Biochemist: The target is an HK97 gp10 family phage protein from Kribbella.

Target sequence: MTDIRISDNGEVKLLAARLRAMANGGLQRELATGLDKATKHLDLDVRESALEHLPKRGGLAEVVASSHIEVAKITPLRVRIIARGISQLALLNKGFVNHPTYGHRPWRFEAIAKARGWFDRPLQKSAPAVRRELERAMNRTARRIVGK

Starting minibinder sequence: DDDEEDERRFRRLIARLRRAFARVLSSSSSSSSLLDAARSILRDHIGLRIRRSDDDDDEGTLDFTAFP

Predicted complex (target, then binder):
């Protein structure tokens, strides 16, 4: 068990008040600002990835790149990048596609290594930039708490 | 759910900061020491979580979550 002694002076009360203000939204707001700044253009990065990695045959790359791709704020601290409205998006991200063929099997499971990670890669590549913005938000918050 | 866990983590972070400030103030340290303590605790506690949802073939999702 750790015993902690705290001075009764006004400095302790001021720091407690600043910490309470941080708890009531200051830290969350700074983190949310940094997260938004670092993620708001990721839909464009995902569309560019589709054009780069997906097959051009049948216009697939263009169809996916112009599809519903959005950056949604689920909470202030949780951002979701969503791609929807095109069948097989998850399968393409694994590097596979089903497509029509002639004969008794109208669909064929085809491996397309270049397509693998078309959705995940640009998002994972952005992680260092997101971390940098969160670190900047933390530093601003620390300075505010201590009055610097 | 995730929101409840995030609030518990936030409360723990605040408690850590309070204890660290009390410790620094009892040793008559400067505001520079308080800043270093705050930076250290925030850096240890705040992270970025990246998670996929794989529950729909027609939908790709990936979440960036700050401050677990």
């Amino acid at each position: 068990m750790t015993d902690i002694r705290i001075s009764d002076n006004g400095e302790v009360k001021l720091l407690a008040a600043r910490l309470r203000a941080m708890a009531n939204g200051g830290l969350q707001r700074e983190l949310a600002t940094g997260l938004d700044k670092a993620t708001k253009h990721l839909d464009l990065d995902v569309r560019e990835s589709a054009l780069e990695h997906l097959p051009k045959r049948g216009g697939l790359a263009e169809v996916v790149a112009s599809s519903h791709i959005e950056v949604a704020k689920i909470t202030p601290l949780r951002v979701r990048i969503i791609a929807r409205g095109i069948s097989q998006l998850a399968l393409l991200n694994k590097g596979f596609v089903n497509h029509p063929t002639y004969g008794h099997r109208p669909w064929r499971f085809e491996a397309i290594a270049k397509a693998r990670g078309w959705f995940d890669r640009p998002l994972q590549k952005s992680a260092p930039a997101v971390r940098r913005e969160l670190e900047r938000a933390m530093n601003r918050t620390a300075r505010r708490i201590v009055g610097k | 759910d995730d929101d409840e866990e995030d609030e518990r983590r936030f409360r723990r972070l605040i408690a850590r900061l309070r204890r660290a400030f009390a410790r620094v103030l009892s040793s008559s340290s400067s505001s520079s020491s308080l800043l270093d303590a705050a930076r250290s605790i925030l850096r240890d506690h705040i992270g970025l979580r990246i998670r996929r949802s794989d529950d729909d073939d027609d939908e790709g999702t990936l979440d960036f979550t700050a401050f677990p």

All structures and outcomes here are model predictions, untested by experiment. What do the binder edits D58P and A66D do?

Structural biologist: The variant ranks far lower than the start. Binder D58, in strand 2, only grazes the target, whereas A66, in the following loop, makes a backbone hydrogen bond to target L77 and rests against L77 and L134. Proline may distort the strand, and aspartate would put charge among leucines, but the variant has no reliable placement and neither edit can be singled out.

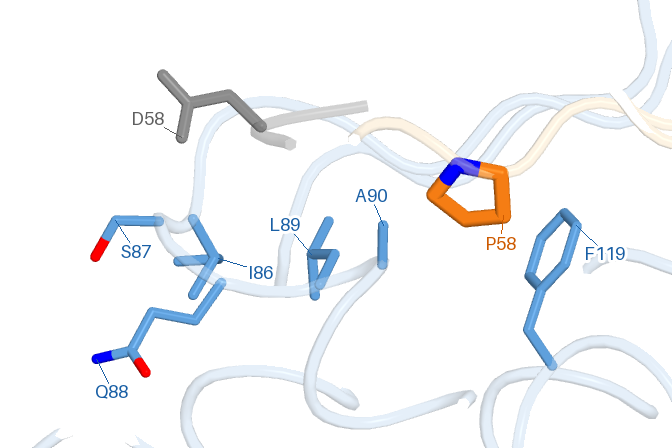
D58P overlaid on the earlier pose near target I86, S87 and Q88, with the old side chain gray, the new one orange and target residues blue. Here and below, any dashes link polar atoms that lie close in one sampled model; only those that persist from model to model count as bonds in the text.

Biochemist: What about S32D, F64L and A66S?

Structural biologist: Predicted binding is much weaker, with no dependable binding mode. In the start, S32 of helix 2 hardly reaches target K148, but F64 of strand 2 nestles among target L42, I81, L123 and V130. Leucine may underfill that hydrophobic pocket, and serine at 66 may suit its leucine neighbours poorly. Their shares of the loss are unknown.

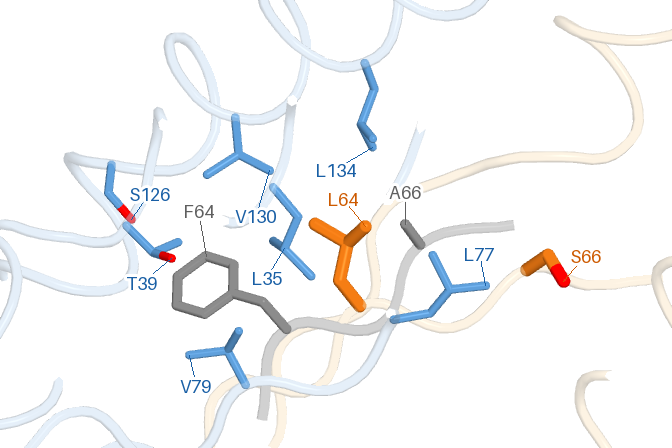
F64L and A66S with target L77, V79, V130 and L134.

Biochemist: And F67M, in the binder's tail?

Structural biologist: It ranks about the same, so the start remains the incumbent. Neither side chain keeps a lasting contact with the target, which probably explains the tolerance. Elsewhere, binder D58 gains a backbone hydrogen bond to target G85 and binder F64 reaches target T39, without evident benefit.

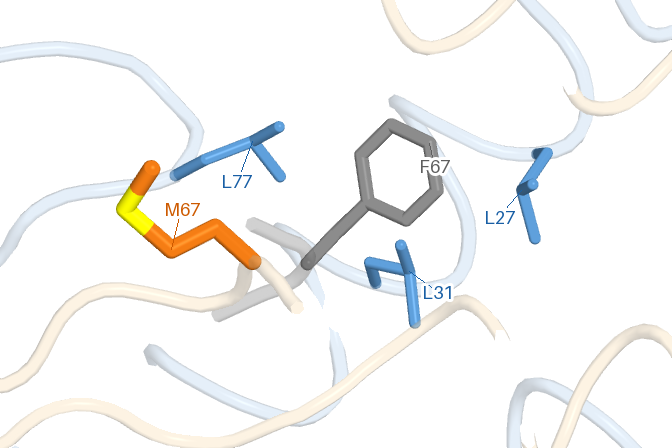
F67M with target L27, L31 and L77.

Biochemist: How do F21Y, L35N and D63P fare together?

Structural biologist: This is expected to be a far weaker binder, and its position on the target is uncertain. In the incumbent, F21 of helix 1 meets target I145, L35 of helix 2 lies against target A142, R143 and V146, and D63 of strand 2 forms a salt bridge with target R80. Two hydrophobic contacts become more polar, while proline removes both a charge and a backbone hydrogen bond donor. Any of these could contribute.

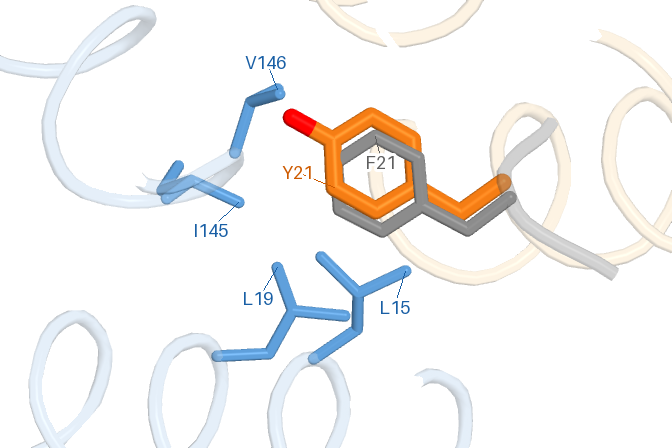
F21Y with target L15, L19, I145 and V146.

Biochemist: What happens with L34W, G60Y and A66K?

Structural biologist: They are predicted to weaken binding sharply, leaving no trustworthy contacts to inspect. Originally, L34 in binder helix 2 touches target V146, and G60 in strand 2 pairs its backbone with target A83. All three replacements are larger, and lysine would bring charge beside target L77 and L134, so crowding and buried charge are both plausible causes.

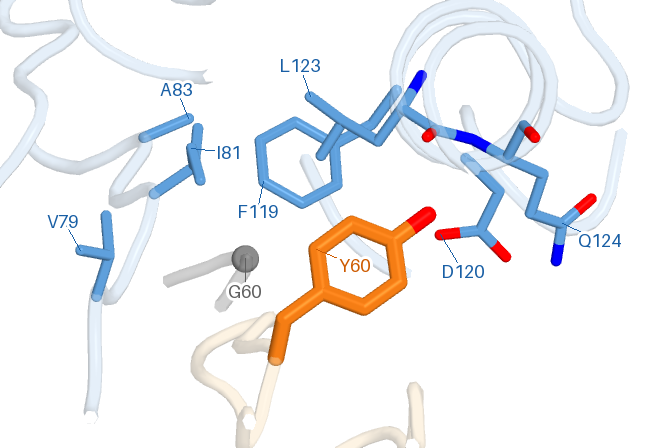
G60Y overlaid on the earlier pose near target I81, A83 and F119.

Biochemist: And G60M by itself?

Structural biologist: It ranks higher and becomes the incumbent. Methionine keeps the backbone hydrogen bond to target A83 and adds packing against target L89, A90, N93 and F119. Its flexible, nonpolar side chain seems to fill space that glycine leaves empty. Along the same strand, binder D58 gains a backbone bond to target G85, and binder L62 and F64 reach target F119 and T39, respectively.

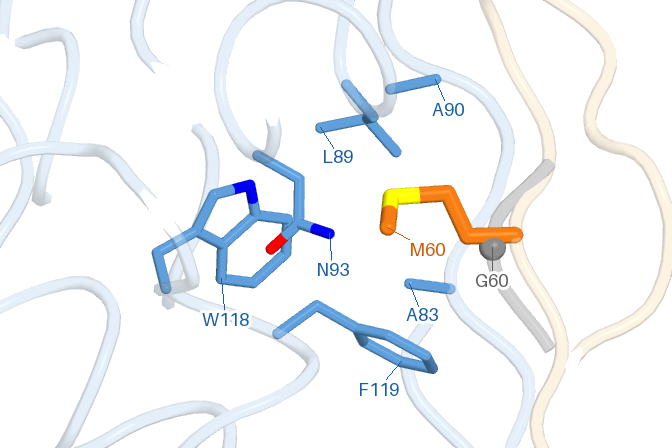
G60M with target A83, L89, A90, N93 and F119.

Biochemist: What does L62Y do, two residues along?

Structural biologist: Predicted binding is essentially unchanged, and leucine stays. Both residues pair their backbone with target I81 and lie against target F119 and L123. Tyrosine also reaches target Q124, but binder F64 trades target L123 for A127, which binder L48 lets go. The ring may rearrange packing more than it adds to it.

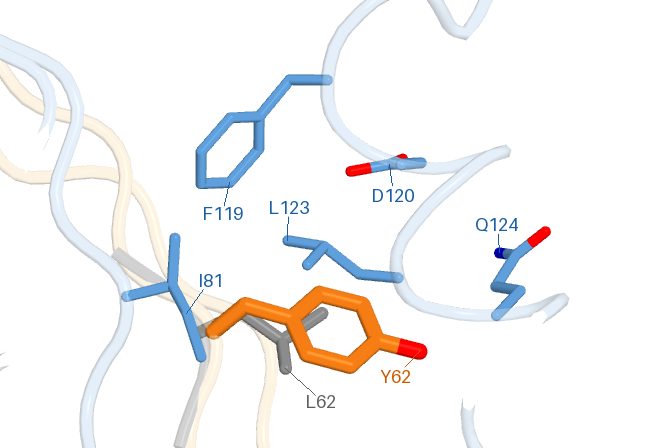
L62Y with target I81, F119, L123 and Q124.

Biochemist: How about L34R, R51S and T65I?

Structural biologist: Predicted binding is stronger, and all three join G60M in the incumbent. In strand 2, T65 only brushes the target, whereas I65 settles against target R78. Isoleucine favors strands and can cover the nonpolar stem of arginine. Binder R34 keeps the contact with target V146 but loses one with I6, and position 51 in strand 1 has no persistent contact either way. Binder D3 also gains target T75. The new packing may help, but no edit is isolated.

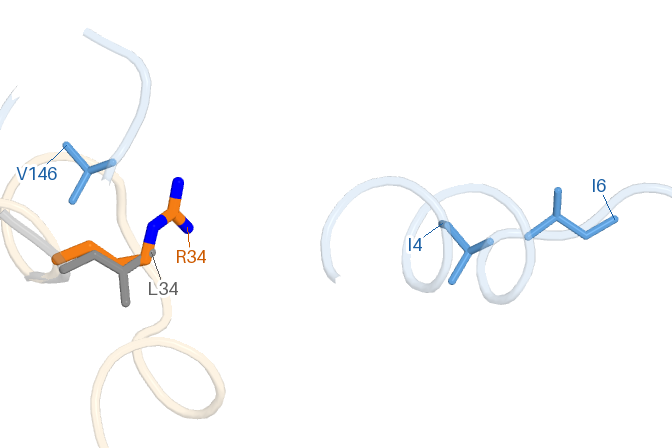
L34R with target I4, I6 and V146.

Biochemist: What comes of R39L in helix 2?

Structural biologist: The ranking hardly moves, so the edit is not kept. Binder R39 sits near the similarly charged target R143. Leucine removes that pairing and contacts target M138, N139 and A142, while binder R43 shifts its packing from target E135 to M138. The chemistry looks favorable, and the contacts don't explain the lack of gain.

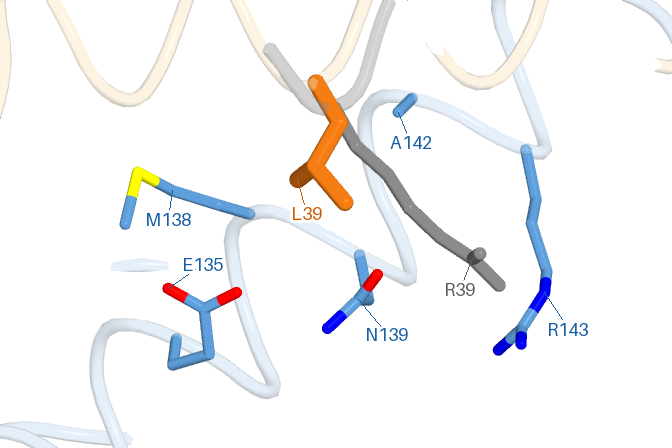
R39L with target M138, N139, A142 and R143.

Biochemist: And D2E combined with L62Y?

Structural biologist: It ranks about level with the incumbent, which stays. At the start of helix 1, D2 has no stable partner in the incumbent, while the longer E2 forms salt bridges with target R78 and R80. Binder Y62 again adds target Q124, and binder D63 stops packing against target R78. Salt bridges near a chain end may be too mobile or hydrated to add much.

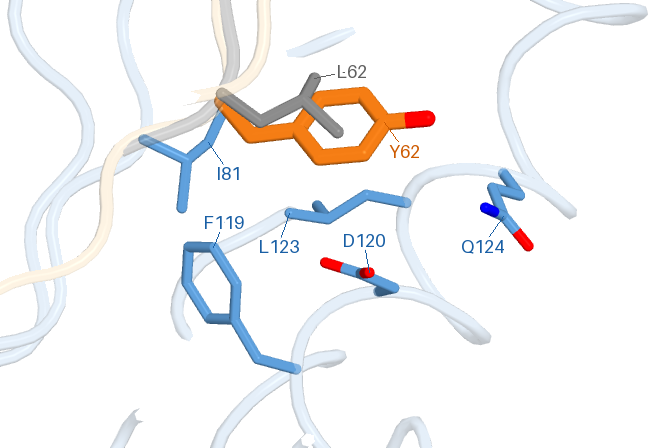
L62Y beside target F119, D120, L123 and Q124.

Biochemist: What about E59N in strand 2?

Structural biologist: It is expected to bind about as well, and is not carried forward. Glutamate lies against target I82 and R84, while the shorter asparagine keeps only R84. Binder D57 gains a hydrogen bond to the backbone of target Q88, and binder M60 loses contact with target W118. These shifts may offset each other, and a negative charge at 59 appears dispensable.

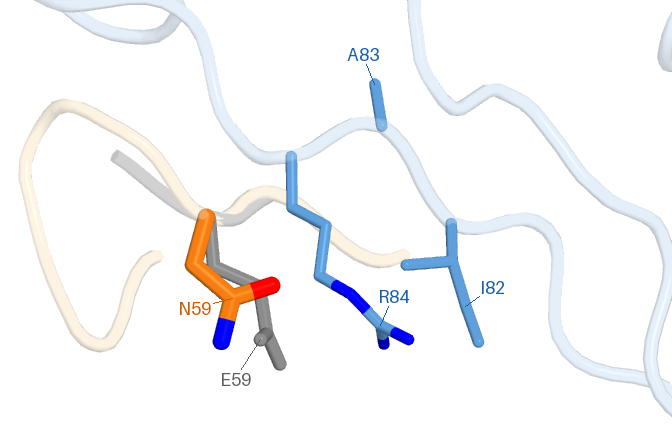
E59N with target I82, A83 and R84.

Biochemist: How does L62Y alone do on this incumbent?

Structural biologist: Predicted binding is again much the same, so L62 remains. Tyrosine preserves leucine's contacts and adds target Q124, while binder D3 and D63 lose their packing against target T75 and R78, respectively. The site seems to accept either side chain.

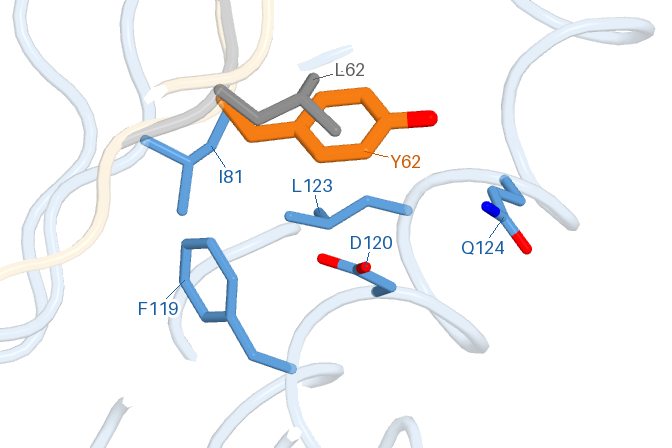
L62Y among target I81, F119, L123 and Q124.

Biochemist: And D58G together with L62Y?

Structural biologist: There is no clear change in rank, and the incumbent holds. Glycine gives up the backbone hydrogen bond to target G85 and only skims target A83, L89 and A90. Binder Y62 reaches target Q124 as before, while binder D3 and T61 lose target T75 and I82. The bond to G85 therefore seems nonessential, at least with tyrosine present.

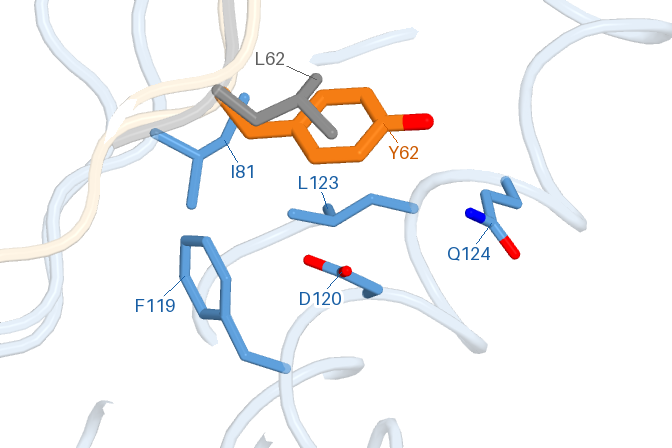
L62Y near target I81, F119, D120 and Q124.

Biochemist: What does F21H do in helix 1?

Structural biologist: It is predicted to weaken binding, so phenylalanine stays. Binder F21 lies among target L19, M22 and I145. Histidine keeps I145 and picks up target L15, but loses L19 and M22. Among other shifts, the salt bridge from binder D6 to target R78 disappears. A smaller, more polar ring is probably a poorer match for this hydrophobic patch between target helices.

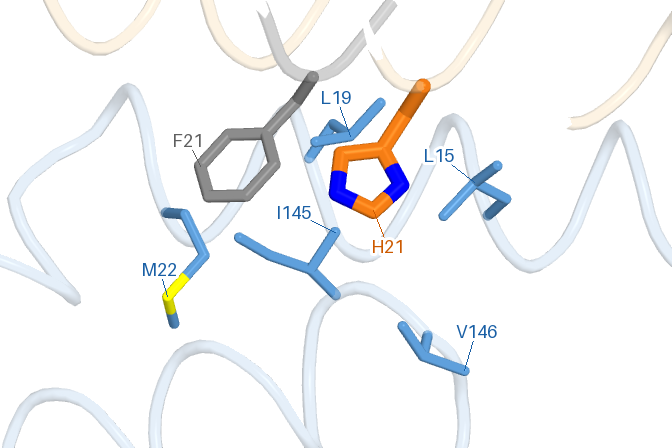
F21H with target L15, L19, M22 and I145.

Biochemist: How about L62Y with A66P?

Structural biologist: The pair ranks higher, and both enter the incumbent. Y62 makes its familiar contacts. Proline, lacking an amide hydrogen, loses alanine's backbone bond to target L77, but keeps the packing against L77 and L134 and extends it to target L31 and L35. Binder F10 also gains target L31. Since L62Y alone is neutral on the same background, A66P likely makes the difference, though it may depend on the tyrosine. Its ring plausibly fills the leucine pocket and stiffens the loop.

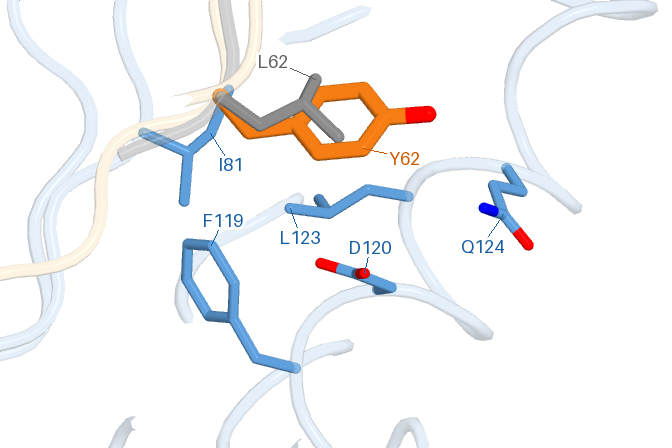
L62Y alongside target I81, F119, L123 and Q124.

Biochemist: And A22R in helix 1?

Structural biologist: Predicted binding stays about where it is, and alanine is retained. Either residue makes only glancing contact with target L19, so the long, charged side chain apparently finds no useful partner at this edge of the interface.

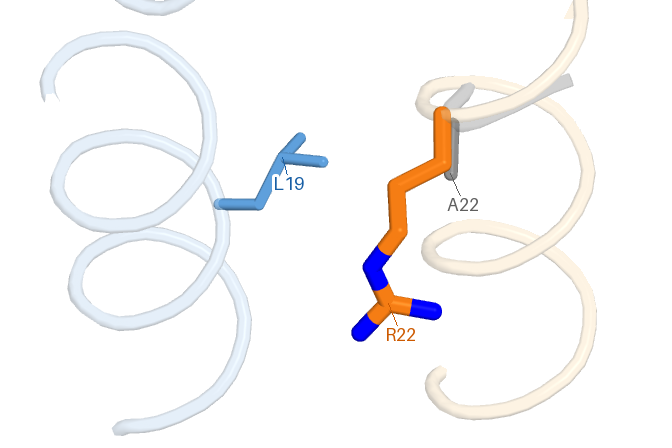
A22R with target L19.

Biochemist: Which design is best overall?

Structural biologist: The one carrying L34R, R51S, G60M, L62Y, T65I and A66P. It ranks far higher than the start, and its interface is predicted with confidence.

Final sequence: DDDEEDERRFRRLIARLRRAFARVLSSSSSSSSRLDAARSILRDHIGLRISRSDDDDDEMTYDFIPFP

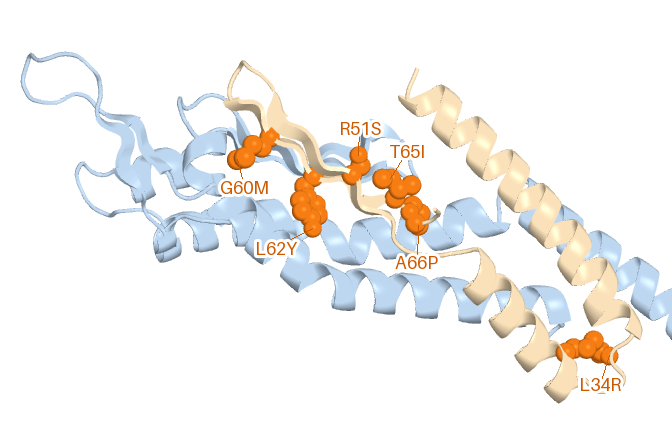
The final complex, with the target pale blue, the binder pale orange and side chains that differ from the start as orange spheres.

Biochemist: What does this target want from a binder?

Structural biologist: The predictions favor a strand whose positions 60, 62 and 64 pair their backbones with target A83, I81 and V79 while filling the adjacent hydrophobic surface. That means methionine over glycine at 60, leucine or tyrosine at 62, and the retained phenylalanine at 64. At 66, a compact nonpolar residue suits the target's leucines, with proline favored alongside Y62.

On the helical side, they favor phenylalanine over histidine at binder 21. Binder F10, I14, L35, L42, I46 and L48 also cover the target's helices, though none is tested alone. Salt bridges link binder D6 and D63 to target R78, binder R43 to target E135, and binder R52 to target D120, but extra ones from position 2 bring no predicted gain.

The predictions argue against a polar ring at 21. Less certainly, because those edits come in groups, they also discourage polar or charged residues at 35 and 66, a smaller residue at 64, tyrosine at 60, and proline within the strand at 58 or 63.